# Substitutions in a minibinder against a Eubacteriales serine/threonine protein kinase

The target is a serine/threonine protein kinase from Eubacteriales.

Target sequence: MDMENERIIKEYIEGDTVYEMVLKDRPLEECLRQVKEMCRLLYAADMNIDYFPTNFIMCDGVLYYVDYECNRYMEEWNFENWGVKYWSKTPEFFKYVEEHP

Starting binder sequence: SNNGNRLYILMVLDKRALRQGRLRILVLAVLSTLAEAKRNMRRLARDAGEIVRDAFEGDPNATLDDIEVVIFEYRIDPRTRRRRLLRRYRYKRR

All structures and effects reported here come from computational prediction of the interface, not from measurement.

## 1. Arg24 to Gln

With binder Arg24 changed to Gln, the predicted grip on the target is looser than that of the parent, meaning the best design so far. In the parent, this loop arginine only grazes target Tyr68 and Cys70. The variant cannot be placed reliably, and such light contacts do not explain the loss, so Arg24 stays.

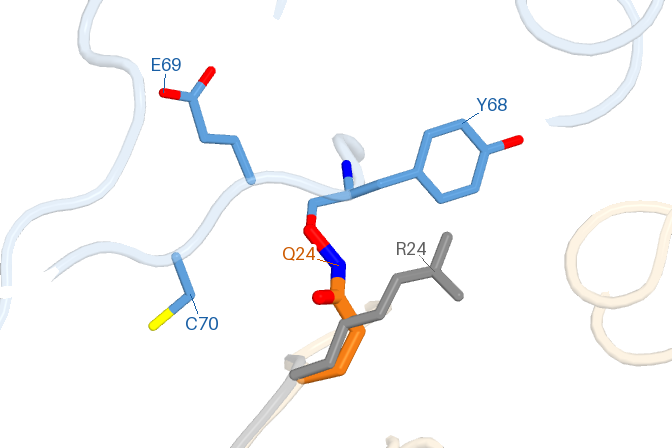
Arg24 to Gln, with the old side chain gray, the new one orange, and target Tyr68, Glu69 and Cys70 blue. Dashes in these pictures mark polar contacts in a single prediction; some don't hold up in repeat predictions, and the text doesn't count them.

## 2. Ala29 to Met and Arg53 to Asp

Versus the parent, the design with Ala29 to Met and Arg53 to Asp is predicted to be the weaker binder. Ala29, on strand 2, rests against target Tyr64, while Arg53, on helix 2, has no lasting target contact. Methionine may crowd the interface, but the variant's position is uncertain and neither substitution is isolated. Both are dropped.

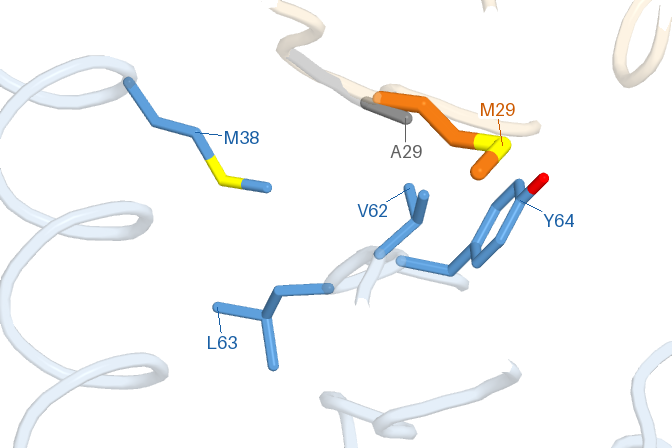
Ala29 to Met, laid onto the parent's pose, with target Met38, Val62, Leu63 and Tyr64.

## 3. Leu28 to Met and Ser32 to Phe

Carrying Leu28 to Met and Ser32 to Phe, the binder forms a stronger modelled interaction than the parent. On strand 2, residue 28 keeps its backbone hydrogen bond to target Tyr65 and its contact with Met38, while its other packing shifts from Tyr65 to Leu42. Loop residue Ser32 has no steady partner, whereas Phe32 lies against target Arg33 and Gln34.

Elsewhere, binder Leu26 meets target Tyr68, and binder Arg83 forms a salt bridge with target Glu37 while nearing the like-charged Arg40. A flexible methionine and a broad ring plausibly bury more surface, though their contributions cannot be separated. This design becomes the parent.

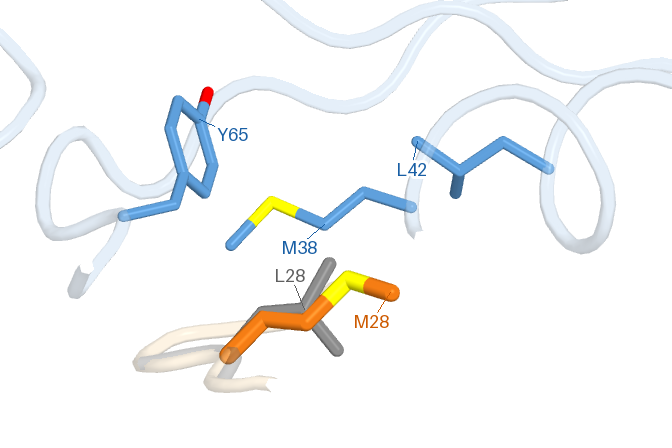
Leu28 to Met, with target Met38, Leu42 and Tyr65.

## 4. Ile25 to Met

Predicted binding by the Ile25 to Met variant trails that of the parent. This loop residue trades target Cys70 for Tyr65, and binder Met28 loses target Leu42. The longer side chain may disturb its neighbour's packing, and Ile25 is retained.

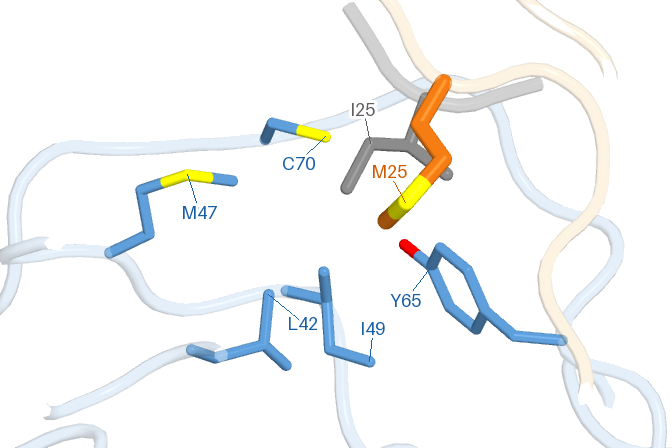
Ile25 to Met, with target Leu42, Met47, Ile49, Tyr65 and Cys70.

## 5. Val27 to Ala

For Val27 to Ala, the computed result is a large loss of binding relative to the parent. Val27, on strand 2, presses against target Tyr64, and with alanine no dependable binding arrangement emerges. Valine's branched side chain probably covers the ring in a way that a methyl group cannot. Val27 stays.

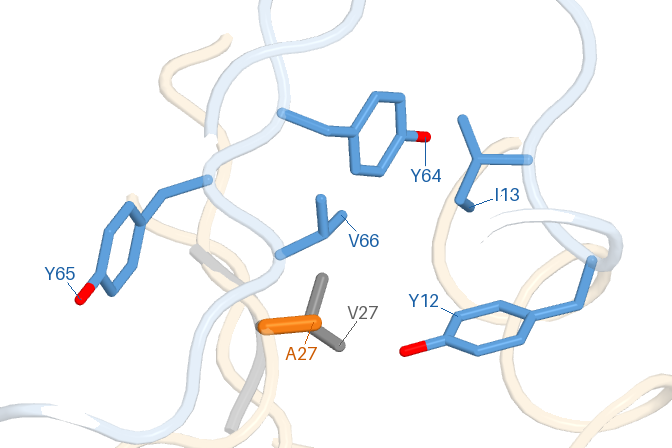
Val27 to Ala, with target Tyr12, Ile13, Tyr64, Tyr65 and Val66.

## 6. Leu31 to Val and Glu50 to Asp

With Leu31 to Val and Glu50 to Asp, the binder's expected grip is looser than before. In the parent, Leu31 on strand 2 contacts target Val62, and Glu50 on helix 2 contacts target Tyr12. Either shortened side chain might fall short of its partner, but the modelled complex is too uncertain to tell. Neither is kept.

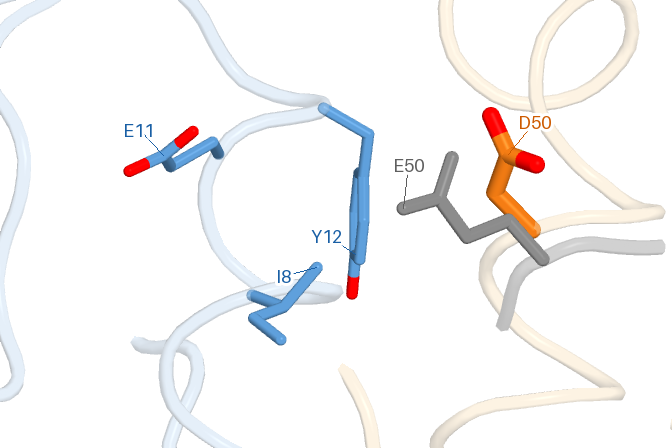
Glu50 to Asp, with target Ile8, Glu11 and Tyr12.

## 7. Ile51 to Phe

Compared with the parent, the Ile51 to Phe variant is predicted to bind more weakly. Ile51, on helix 2, touches target Tyr12, and phenylalanine reaches both Tyr12 and target Ile9. The added contact does not explain the decline, although the rigid ring may fit less comfortably. Ile51 remains.

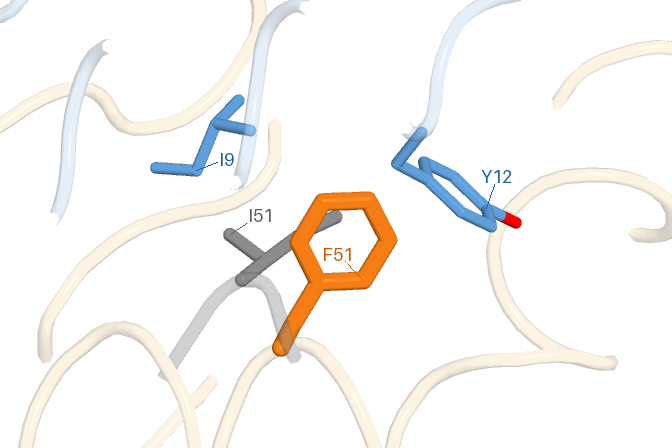
Ile51 to Phe, with target Ile9 and Tyr12.

## 8. Asn40 to Ala

Carrying Asn40 to Ala, the binder forms a far weaker predicted interaction than the parent. Asn40, on helix 2, both lies against target Tyr64 and hydrogen-bonds to it. Alanine is smaller and lacks the amide, which may be why the variant finds no well-defined position on the target. Asn40 is kept.

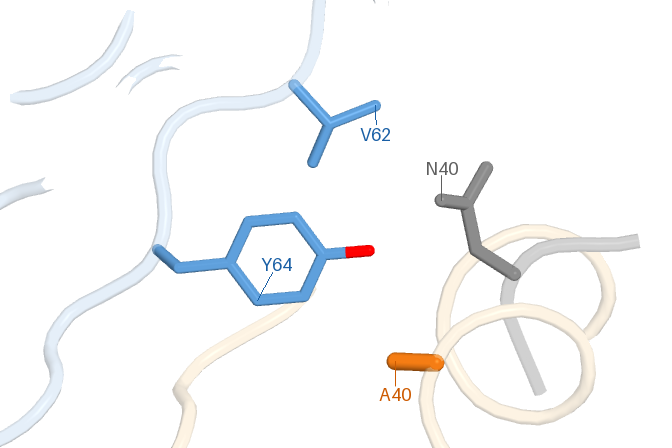
Asn40 to Ala, with target Val62 and Tyr64.

## 9. Asp54 to Leu

Modelled binding by the Asp54 to Leu variant falls behind that of the parent. This helix 2 position exchanges target Tyr68 for target Ile8 and Ile9, and binder Ile51 loses target Tyr12. The new hydrophobic contacts apparently do not make up for the short polar side chain, and Asp54 stays.

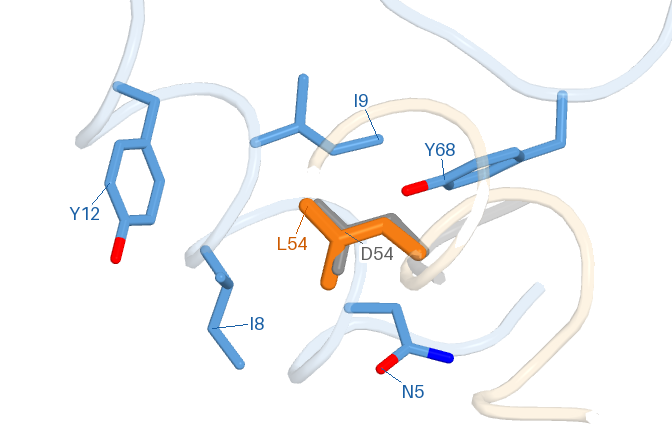
Asp54 to Leu, with target Asn5, Ile8, Ile9, Tyr12 and Tyr68.

## 10. Arg43 to Lys

For Arg43 to Lys, the predicted result is near parity with the parent in binding. Arg43, on helix 2, forms a salt bridge with target Asp60 and a hydrogen bond to Tyr64, whereas lysine only brushes target Cys59 and Asp60. Binder Asp54 gains a hydrogen bond to target Tyr68. Either this compensates or the arginine's bonds contribute little. The parent is unchanged.

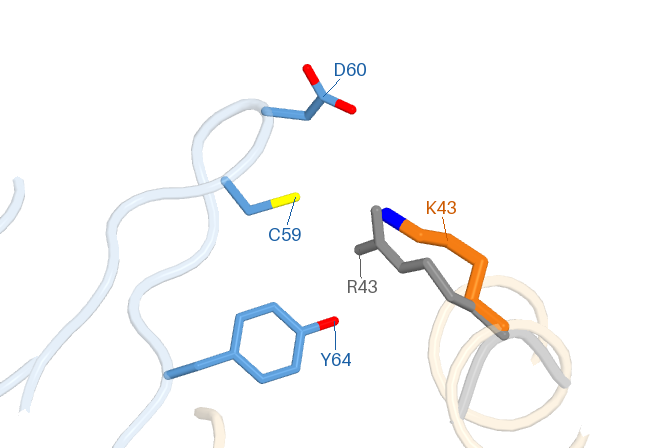
Arg43 to Lys, with target Cys59, Asp60 and Tyr64.

## 11. Asp47 to Ile

The Asp47 to Ile variant's predicted grip is far tighter than before. Asp47, on helix 2, lies against target Tyr12; isoleucine keeps that contact and adds target Ile9. Binder Ile51 also shifts from target Tyr12 to Ile9. This largely nonpolar patch probably suits a hydrocarbon better than a carboxylate, which is costly to remove from water. The design becomes the parent.

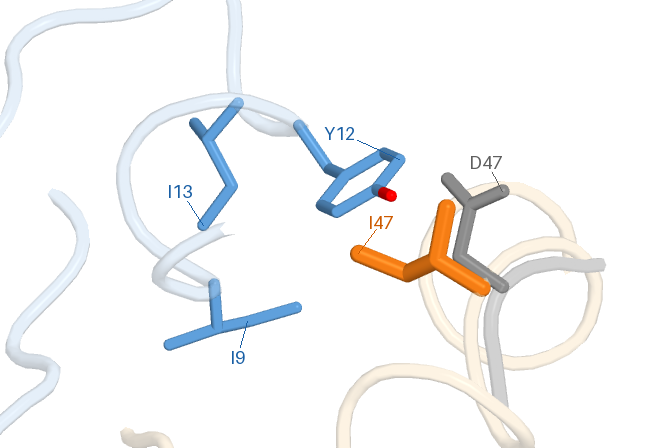
Asp47 to Ile, with target Ile9, Tyr12 and Ile13.

## 12. Asp54 to Tyr

Versus the parent, the Asp54 to Tyr variant is expected to be the weaker binder. Asp54 now contacts target Ile9 and Tyr68, hydrogen-bonding to the Ile9 backbone and to Tyr68. Tyrosine rests on target Ile8 and Ile9 without those bonds, and binder Ile47 loses target Ile9. Bulk seems a poor exchange for polar anchoring here, and Asp54 is retained.

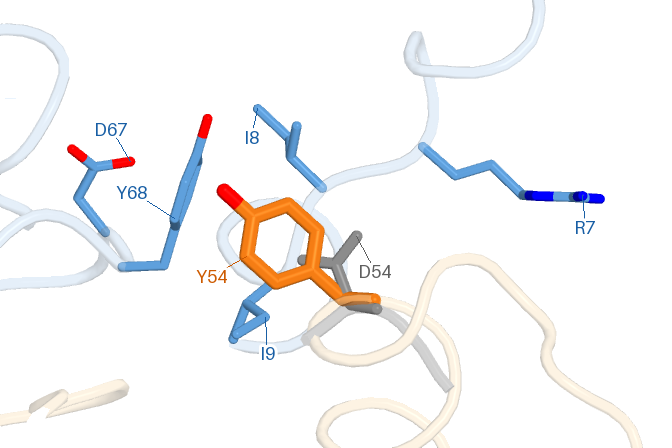
Asp54 to Tyr, with target Arg7, Ile8, Ile9, Asp67 and Tyr68.

## 13. Arg83 to Pro

With Arg83 to Pro, the binder forms a far stronger computed interaction than the parent. Arg83, on strand 4, forms a salt bridge with target Glu37 but also lies against Leu41 and the positively charged Arg40. Proline instead nestles against target Leu41 and Ala44. Binder Leu7 gains target Glu37 and Leu41, and binder Leu26 gains a backbone hydrogen bond to target Arg7, while binder Asp54 loses its packing against target Tyr68.

Relief of charge repulsion and a more compact nonpolar fit likely outweigh the lost salt bridge. This design becomes the parent.

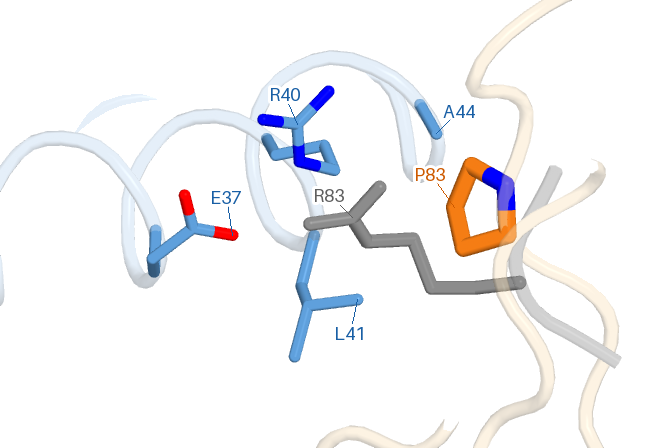
Arg83 to Pro, with target Glu37, Arg40, Leu41 and Ala44.

## 14. Leu44 to Phe

Predicted binding by the Leu44 to Phe variant lags far behind that of the parent. On helix 2, phenylalanine keeps leucine's contact with target Tyr64 and adds Ile13. Binder residues 23 to 25 pick up target Glu69 and Cys70, but binder Arg24 and Leu26 leave target Tyr68, and Leu26 loses its hydrogen bond to target Arg7. The larger ring may push this segment out of place. Leu44 stays.

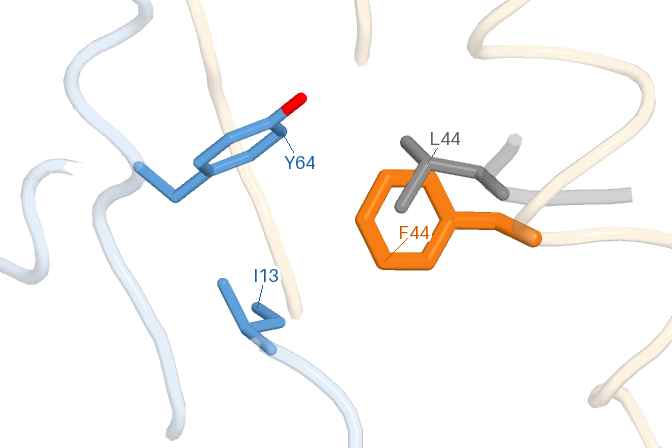
Leu44 to Phe, with target Ile13 and Tyr64.

## 15. Leu23 to Phe and Arg81 to Met

For Leu23 to Phe with Arg81 to Met, computed binding is about level with the parent's. Loop residue 23 contacts target Met47 in either form. On strand 4, methionine removes a positive charge near target Arg40 but scarcely reaches that residue, and binder Arg43 loses target Cys59. The substitutions may each be neutral or may offset one another. Neither is carried forward.

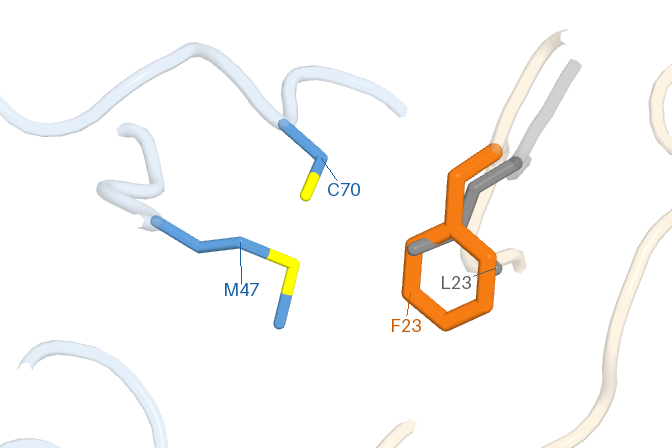
Leu23 to Phe, with target Met47 and Cys70.

## 16. Leu23 to Ile and Asp54 to Glu

With Leu23 to Ile and Asp54 to Glu, the modelled grip is far looser than before. Residue 23 still contacts target Met47. Glutamate keeps a hydrogen bond to target Tyr68 but gives up aspartate's salt bridge with Arg7 and its bond to the Ile8 backbone, reaching target Asn5, Glu6 and Ile9 instead. Binder Leu26, Met28 and Arg43 lose target Arg7, Met38 and Cys59, respectively. The longer acid may upset this network, though an effect of Ile23 cannot be excluded. Both are dropped.

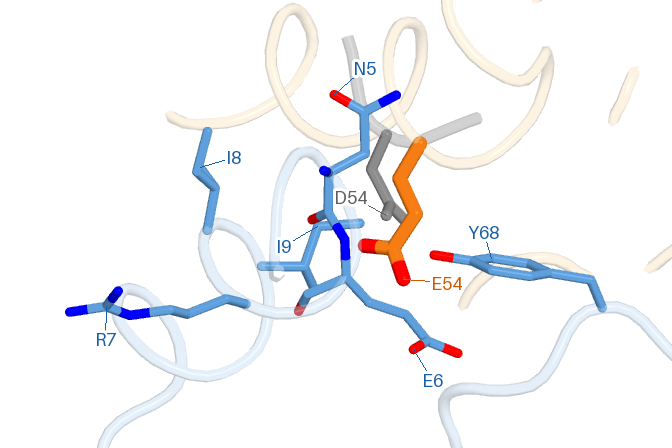
Asp54 to Glu, with target Asn5, Glu6, Arg7, Ile8, Ile9 and Tyr68.

## 17. Met28 to Leu and Glu50 to Asp

Against the parent, the design with Met28 to Leu and Glu50 to Asp is predicted to be the weaker binder. Leu28 keeps target Leu42, Ile49 and Tyr65 but loses Met38, while residue 50 still touches target Tyr12. Binder Leu26 and Asp54 lose their bonds to target Arg7, and Asp54 also loses its backbone hydrogen bond to target Tyr68. Shorter reach at either substituted position could be responsible, and the parent stands.

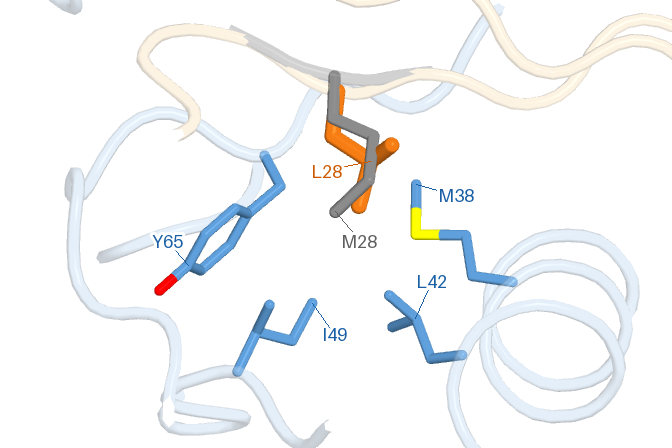
Met28 to Leu, with target Met38, Leu42, Ile49 and Tyr65.

## Final design and target preferences

Design 13 is the best overall, with far stronger predicted binding than the start. It carries Leu28 to Met, Ser32 to Phe, Asp47 to Ile and Arg83 to Pro.

Final binder sequence: SNNGNRLYILMVLDKRALRQGRLRILVMAVLFTLAEAKRNMRRLARIAGEIVRDAFEGDPNATLDDIEVVIFEYRIDPRTRRPRLLRRYRYKRR

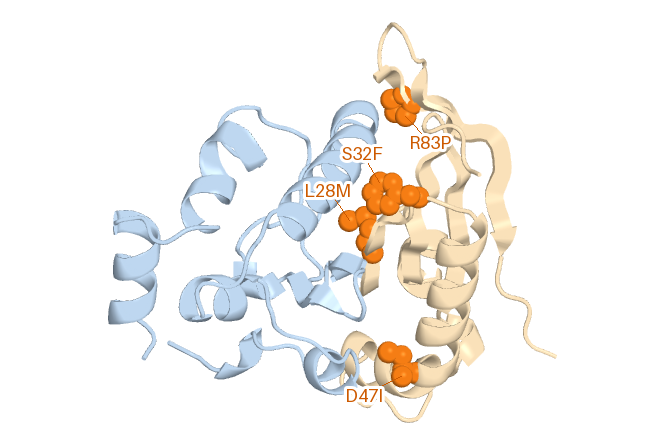
The final complex, with the target pale blue, the binder pale orange and side chains that differ from the start as orange spheres.

The predictions favor a binder whose strand 2 pairs with the backbone of target Tyr65, and which surrounds target Tyr64 with a branched Val27, a hydrogen-bonding Asn40 and an aliphatic Leu44. The largest predicted gains come from replacing charges with compact nonpolar residues: Ile47 against target Ile9 and Tyr12, and Pro83 against target Leu41 and Ala44. Binder Met28 and Phe32 are favored as a pair along the target helix spanning Arg33 to Leu42.

Hydrophobicity is not favored everywhere. At binder position 54, a short aspartate bonded to target Arg7 and Tyr68 fares better than every variant tried. Positions 23, 43 and 81 appear to tolerate some change. The predictions argue against aromatic bulk at binder positions 44, 51 and 54, against methionine at 25, and against trimming Val27 or Asn40 to alanine.